Nanobody replacements at a helix and loop site on DhaS

The site on DhaS, a clostridial transcriptional activator of the DhaKLM operon, posed a mixed chemical problem. Its helices presented nonpolar side chains alongside charged ones, while an adjoining loop exposed backbone groups that a binder would have to pair with or leave to water.

Target sequence: MADSNITKSALASALKELMETTPFAKITVSDICAKCNMNRKSFYYHFKDKFDLVNWIYDVEYLSHVQIGENLIGWDSVLHLCDYFYENKDFYRKVMKVEDQNSFINHFRDIVSPLMEEDIREILGEKTDAEFYVNFFCDAVICAFGRWISQKEPMPPKEFVNMMKSCIKVVAITQERMENE

Starting nanobody: QVQLQESGGGLVQAGGSLRLSCTTSGFTGKIINMSWFRQAPGEEREFVGAIIVKDGSTYYADSVKGRFTISRDNAKNTFYLQMNSLKTEDTAVYYCAALQLDGTGLFGLSLKYYWGQGTQVTVSS

Predicted starting complex, target first:
């Protein structure tokens, strides 16, 4: 078998091919290994389980290669993320439906939560107990995103991002009206 | 706070070899990759290659593929660019860079590059 990168890519391709005809929940590590002519020992050398493989696909395909040499800041970063999921929506809608401790949703939350906590403390003060706020906003973002990508014909990514921006604008206008009363 | 420091640049004859080092410190977020870029006078900064932190896989620009190798020493917080079979067109200032996943600009993810100061590599004929 080829070196580590080639092995991981082969496992990823095998999973994606299997998902064309089989629900993700029913695909086993043995199925993945058989598809690309590997034994299970080789799989477990690289990945803990099939969810770890999905998380690796996201990390490599999106996080590692998204803008060589250029920063992605704020809502431009969100748009790039939405573009990636829209292009790959058949894959991600299938993996997002499976409830598990290592699910893709939990992987994404684990990446984002510490960063939101940092933003919350910057806004409200370093001593703020940010847990409630992080959970509130993470839940809202993840739920809206999950609903969007699971629709039969999701709106285009730029339109979705503009709607998310509008949600923040609605909150700001409501806050202003309450203070003027 | 975040610091990257290159070393190992210098003058070398065509066909020769040189190894650059990049020492890193002060990172507080998740580092996605470590990269080398280069810039010749009057030209735009050019990607040379990268190593992905999570799994150690490497990627190279076509112009250096097979001649350059990136490696990492996690114990020393250092990564390297081994340059072999150097050509005069490899003459440039070489920059190391780190791509970090930073806090959001009000609930968005940000991916930011942090750059070293650069080290001059000159390849003479």
């Amino acid at each position: 078998m080829a070196d580590s990168n080639i092995t991981k890519s082969a496992l990823a391709s095998a999973l994606k091919e299997l998902m064309e005809t089989t629900p993700f929940a029913k695909i086993t590590v043995s199925d993945i290994c058989a598809k690309c002519n590997m034994n299970r020992k080789s799989f477990y050398y690289h990945f803990k389980d099939k969810f770890d493989l999905v998380n690796w696909i996201y990390d490599v395909e999106y996080l590692s290669h998204v803008q060589i040499g250029e920063n992605l800041i704020g809502w431009d970063s969100v748009l790039h993320l939405c573009d990636y999921f829209y292009e790959n929506k058949d894959f991600y809608r299938k993996v997002m439906k499976v409830e598990d401790q290592n699910s893709f949703i939990n992987h994404f939350r684990d990446i984002v939560s510490p960063l939101m906590e940092e933003d919350i403390r910057e806004i409200l003060g370093e001593k703020t107990d940010a847990e409630f706020y992080v959970n509130f906003f993470c839940d809202a973002v993840i739920c809206a995103f999950g609903r969007w990508i699971s629709q039969k014909e999701p709106m285009p990514p730029k339109e979705f991002v503009n709607m998310m921006k509008s949600c923040i604008k609605v909150v700001a206008i409501t806050q202003e009206r309450m203070e003027n009363e | 706070q975040v610091q990257l420091q290159e070393s190992g640049g210098g003058l070398v004859q065509a066909g020769g070899s040189l190894r650059l080092s990049c020492t890193t410190s002060g990172f507080t977020g998740k580092i996605i990759n470590m990269s080398w870029f280069r810039q010749a006078p009057g030209e735009e900064r050019e990607f040379v290659g990268a190593i992905i932190v999570k799994d150690g896989s490497t990627y190279y620009a076509d112009s250096v593929k097979g001649r350059f190798t990136i490696s990492r020493d996690n114990a020393k917080n250092t990564f390297y660019l081994q340059m072999n079979s150097l050509k005069t067109e490899d003459t440039a200032v070489y920059y190391c860079a780190a791509l970090q996943l930073d806090g959001t600009g009000l609930f968005g993810l940000s991916l930011k590059y942090y750059w070293g100061q650069g080290t001059q590599v000159t390849v003479s004929s």

The structures, like the effects of each sequence change, were computed rather than measured. Numbering is sequential along each chain and follows no antibody scheme. Each round made replacements in the parent, the best binder up to that point.

Round 1 tried N33R+S57R+G105A. Binder Asn33 had hydrogen-bonded to the target's Ser64 backbone, while binder Ser57 and Gly105 grazed target Asn5 and Asp119, respectively. Following these replacements, predicted binding was severely impaired. No reliable pose emerged; the added bulk may have crowded the interface, but no single replacement could be blamed.

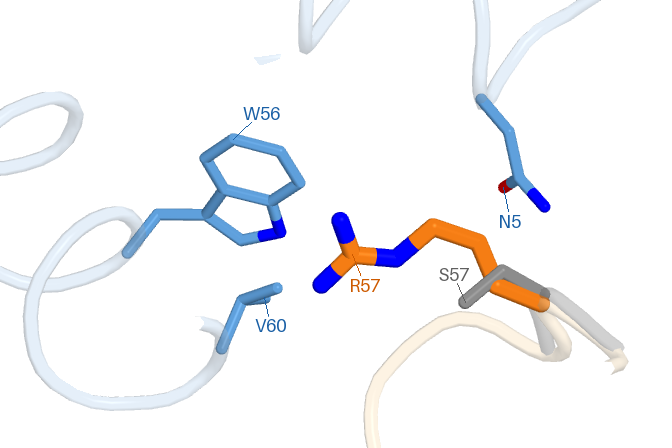
S57R laid onto the parent's pose, with the old side chain gray, the new one orange and target Asn5, Trp56 and Val60 blue. These views use one predicted model apiece and draw its polar contacts as dashes; only those that persist from model to model count as bonds in the text.

Round 2 tried L106R+S110R in CDR3. Binder Leu106 had lightly touched target Trp75, Asp119 and Ile123, and binder Ser110 had met target Ile73 and hydrogen-bonded to the Gly74 backbone. What this variant did to predicted binding was reduce it sharply. It could not be placed with confidence, perhaps because long, charged side chains suited this largely nonpolar area poorly.

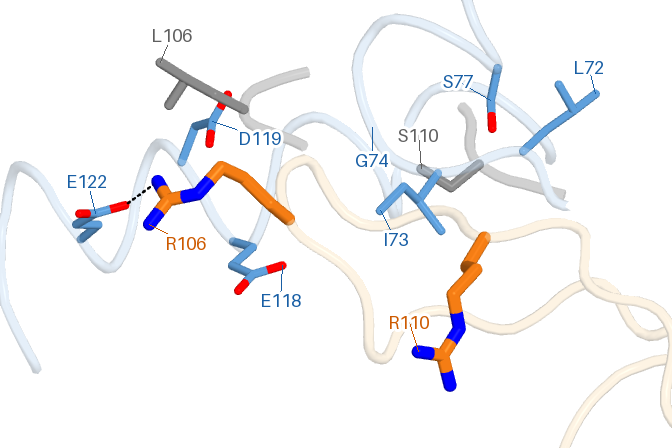
L106R+S110R with target Ile73, Gly74, Glu118 and Asp119.

Round 3 tried S110G+L111I+Y113M. These CDR3 residues had lain along the target loop, hydrogen-bonding to its backbone at Gly74, Leu72 and Gly69, respectively. Swapping in the three was predicted to leave a far weaker binder. There was no dependable pose to inspect, though disrupted pairing with the loop was a plausible cause.

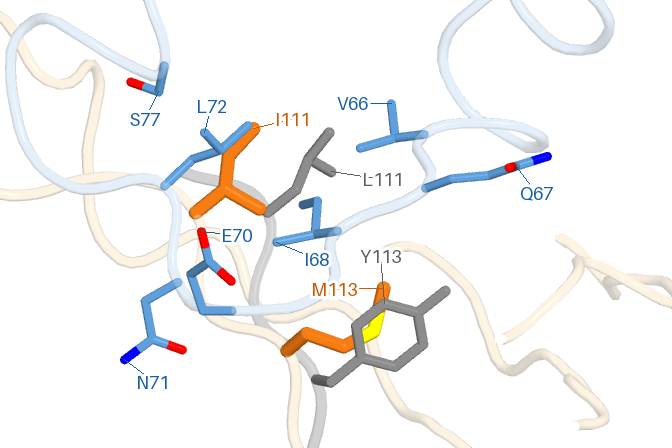
L111I+Y113M with target Val66, Ile68, Asn71 and Leu72.

Round 4 tried D55S+L109F+Y113F. Binder Asp55 had formed a salt bridge with target Lys8 and a hydrogen bond with Trp56; binder Leu109 had rested on target Leu115, and binder Tyr113 on the loop. Relative to the parent, the combination seemed to leave predicted complex formation about the same, and it was not kept. Binder Phe109 reached target Val78 and Leu81, but the side-chain bonds from positions 55 and 113 vanished, so gains and losses may have cancelled.

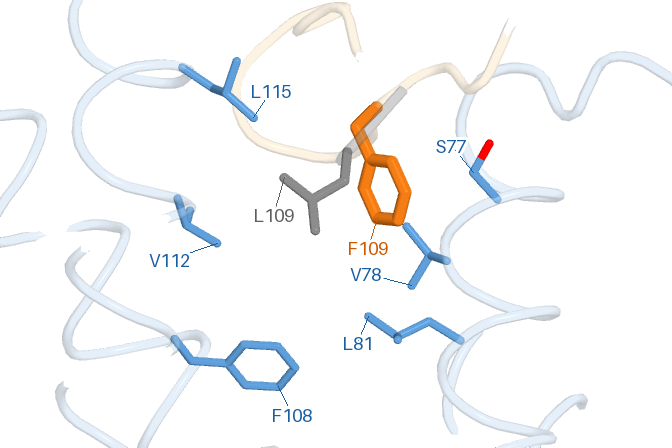
L109F with target Ser77, Val78, Leu81 and Leu115.

Round 5 tried K112I in CDR3, where the lysine had lain against target Asn71. Following K112I, the complex showed improved predicted binding, and the variant became the parent. The isoleucine kept that contact and added target Ile73, which binder Ser110 gave up; binder Tyr59 also gained a hydrogen bond to the target's Ser64 backbone. A branched, nonpolar side chain probably covered Ile73 better than a flexible, charged one.

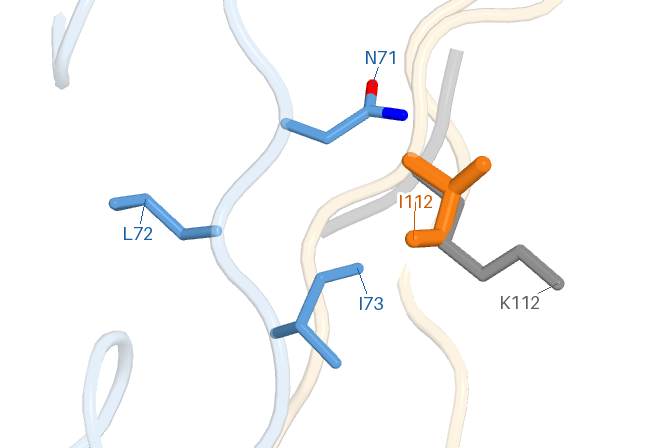
K112I with target Asn71, Leu72 and Ile73.

Round 6 tried K30L+G103P. Lys30 in CDR1 had brushed target Ile111, and Gly103 in CDR3 had brushed target Leu115 and Asp119. The pair's effect on modelled binding was to reduce it. The proline settled against target Leu115, but binder Leu109 lost that residue and binder Phe107 lost target Phe137, suggesting that a stiffer backbone had shifted CDR3.

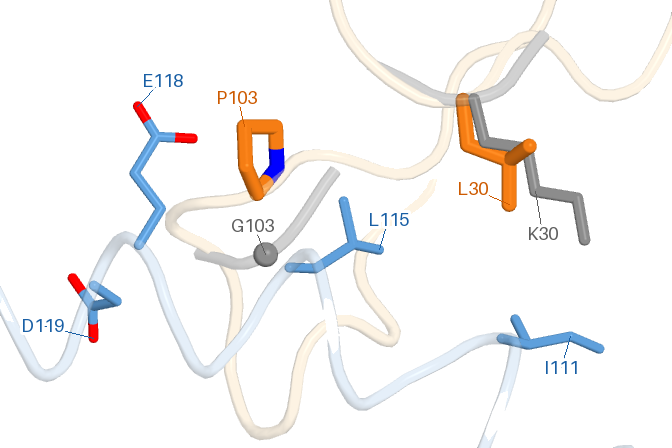
K30L+G103P with target Ile111, Leu115 and Asp119.

Round 7 tried Y113F alone. The tyrosine had covered target Ile68, Gly69 and Glu70 and hydrogen-bonded to the Gly69 backbone. Swapping in phenylalanine was predicted to leave a weaker binder. The ring stayed on the loop without that bond, and binder Asn33 lost its bond to target Ser64. The tyrosine hydroxyl probably helped position the binder.

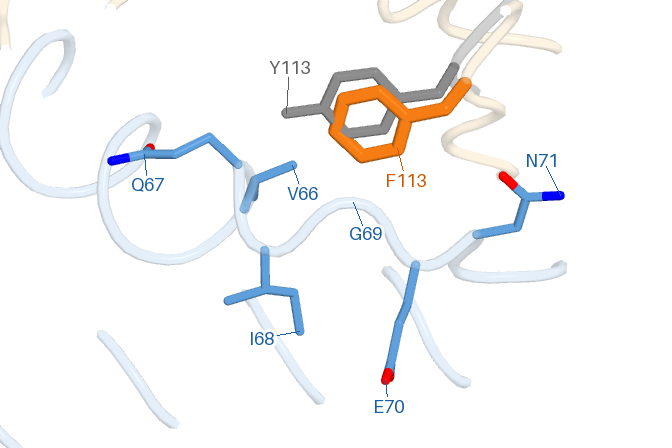
Y113F with target Gln67, Ile68, Gly69 and Glu70.

Round 8 tried S57R+L111D. Binder Ser57 had contacted target Asn5, while binder Leu111 had packed against target Leu72 and paired with its backbone. Relative to the parent, these replacements seemed to strongly disfavor modelled complex formation. No trustworthy pose resulted. A carboxylate in nonpolar surroundings, a bulky arginine or both could have been responsible.

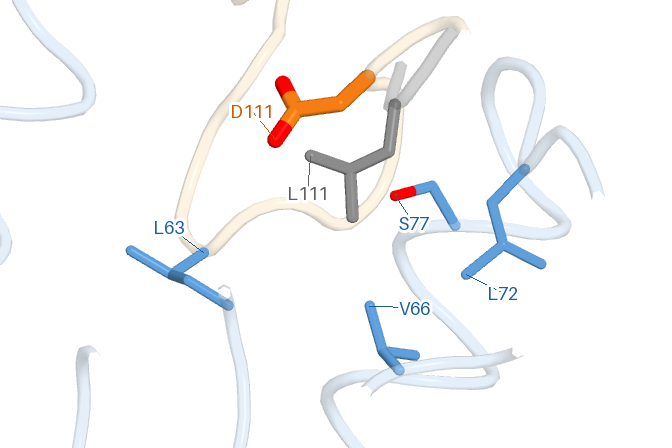
L111D laid onto the parent's pose, with target Leu63, Val66 and Leu72.

Round 9 tried K54R in CDR2, where the lysine had formed a salt bridge with target Asp59. Following K54R, predicted binding was essentially unchanged, and the parent stayed. The arginine bridged both target Asp52 and Asp59 and lay against Trp56. These extra contacts brought no evident benefit, so lysine may already have supplied the useful charge.

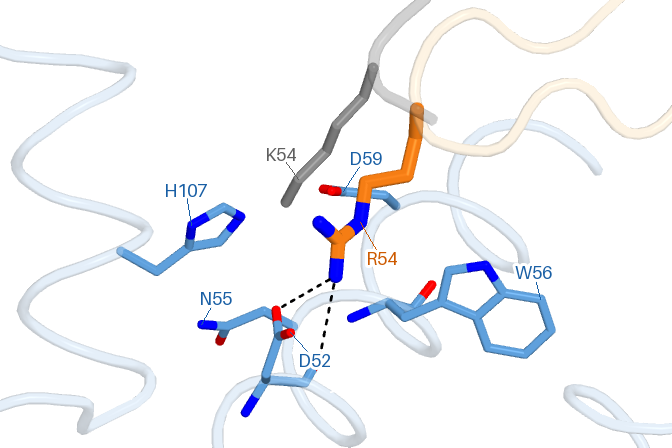
K54R with target Asp52, Trp56 and Asp59.

Round 10 tried I52V+Y113V. Ile52 in CDR2 had touched target Ser64, and binder Tyr113 had spanned target Ile68 to Asn71. What the variant did to expected binding was reduce it greatly. Its placement was too uncertain to interpret, though losing both ring and hydroxyl at position 113 was a likely contributor.

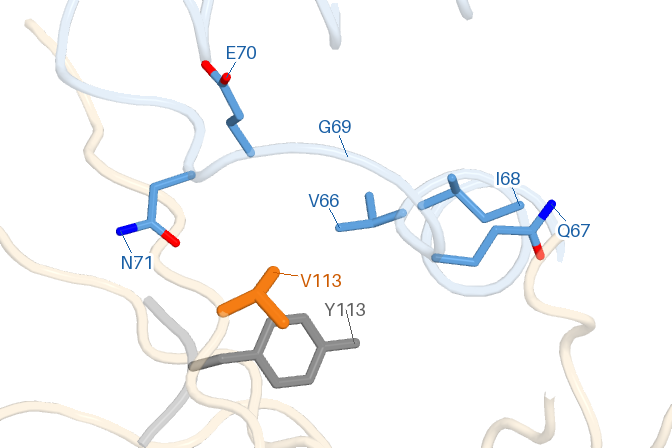
Y113V with target Ile68, Gly69, Glu70 and Asn71.

Round 11 tried D102A+L109F in CDR3. Binder Asp102 had scarcely reached target Leu115, while binder Leu109 had rested on target Val112 and Leu115. Swapping in the pair was predicted to give a stronger binder, which became the parent. The alanine remained peripheral. The phenylalanine lay against target Ser77, Val78 and Leu81 and added a backbone hydrogen bond to Gly74. Its ring may have filled the space better, although removing a negative charge could also have helped.

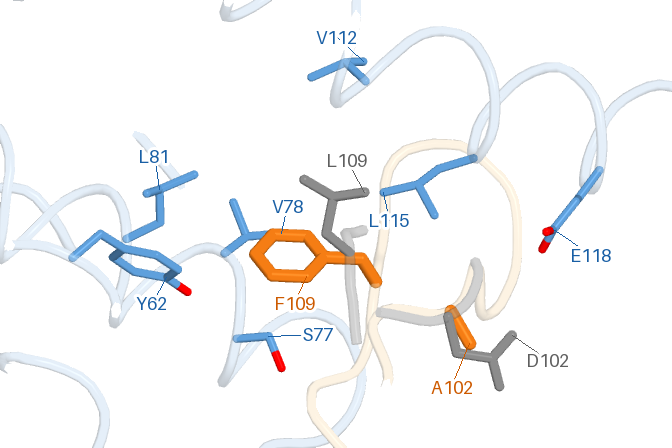
D102A+L109F with target Ser77, Val78, Leu81 and Leu115.

Round 12 tried A102E+T104S. Binder Ala102 had skimmed target Leu115, and binder Thr104 had skimmed target Gly74 and Asp119. Relative to the parent, the pair seemed to leave computed complex formation unaffected, and it was dropped. Both new side chains stayed at the margin, which probably explained the tolerance, even for a negative charge restored at position 102.

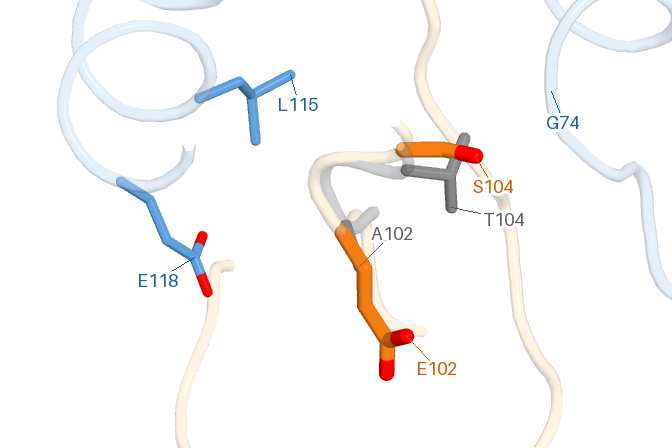
A102E+T104S with target Gly74, Leu115 and Glu118.

Round 13 tried T104S+Y113W. Binder Thr104 had made only glancing contacts, while binder Tyr113 had covered target Gly69 and Glu70 and bonded to the Gly69 backbone. Following these replacements, the complex showed impaired predicted binding. The serine gained a hydrogen bond to the target's Gly74 backbone, but the tryptophan lost the one to Gly69. Since T104S had appeared tolerable in round 12, Y113W was the likelier cause.

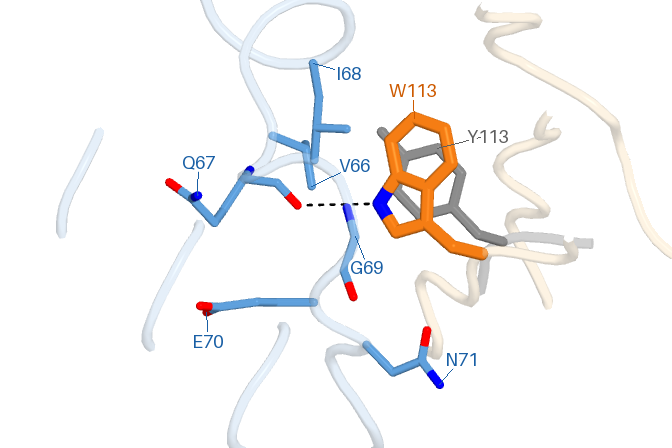
Y113W with target Ile68, Gly69 and Glu70.

Round 14 tried Y113I alone, replacing the same tyrosine over target Gly69 and Glu70. Its effect on predicted binding was a large reduction. The isoleucine still touched both residues but could not hydrogen-bond to Gly69, and binder Phe37, Leu111 and Ile112 each lost packing. The loss was steeper than with the aromatic replacements, suggesting that the flat ring mattered as well as the hydroxyl.

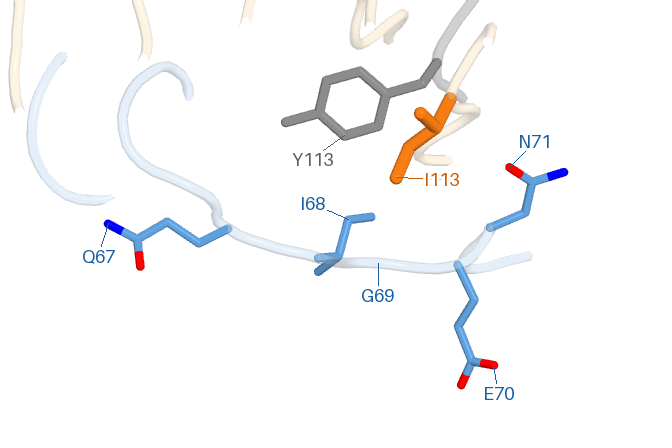
Y113I with target Gly69, Glu70 and Asn71.

Round 15 tried N33T+D55N+G108A. Binder Asn33 and Gly108 had only grazed target Leu63 and Val78, respectively, while binder Asp55 had bonded to target Lys8 and Trp56. Swapping in all three was predicted to leave a stronger binder, and they were kept. The threonine packed against target Leu63 and the alanine against target Gly74 and Trp75, while the asparagine gave up the aspartate's bonds. Closer nonpolar packing may have outweighed that loss, but none of the three was tested alone.

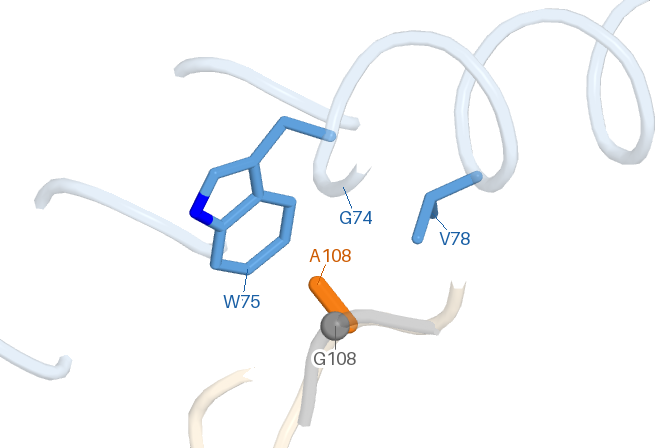
G108A with target Gly74, Trp75 and Val78.

The best design overall carried N33T+D55N+D102A+G108A+L109F+K112I. Its predicted binding was far better than the starting nanobody's, although confidence in the modelled interface was only moderate.

Final sequence: QVQLQESGGGLVQAGGSLRLSCTTSGFTGKIITMSWFRQAPGEEREFVGAIIVKNGSTYYADSVKGRFTISRDNAKNTFYLQMNSLKTEDTAVYYCAALQLAGTGLFAFSLIYYWGQGTQVTVSS

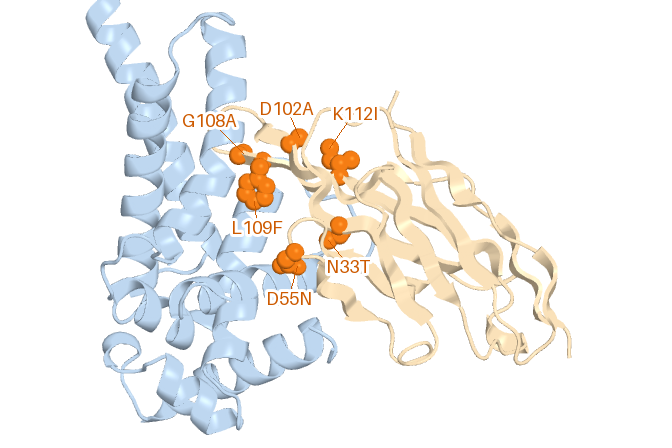
The whole final complex, with the target pale blue, the binder pale orange and side chains that differ from the start as orange spheres.

The predictions favored a binder whose CDR3 paired with the target loop's backbone and laid nonpolar side chains on the neighboring helices. The clearest preferences were tyrosine at binder position 113, apparently for both ring and hydroxyl, and isoleucine over lysine at 112, beside target Ile73. Phenylalanine at 109, alanine at 108 and threonine at 33 added packing, but were favored only in combinations. Binder Leu106 and Phe107 covered the nonpolar patch around target Phe137, while binder Ser110 and Leu111 held the loop backbone. Either lysine or arginine served at binder position 54, opposite target Asp59, and the salt bridge from position 55 appeared dispensable. The predictions argued against replacing Tyr113, especially with a nonaromatic residue. On the weaker evidence of combined replacements, they also disfavored charge at binder positions 106, 110 and 111, arginine at 57 and proline at 103.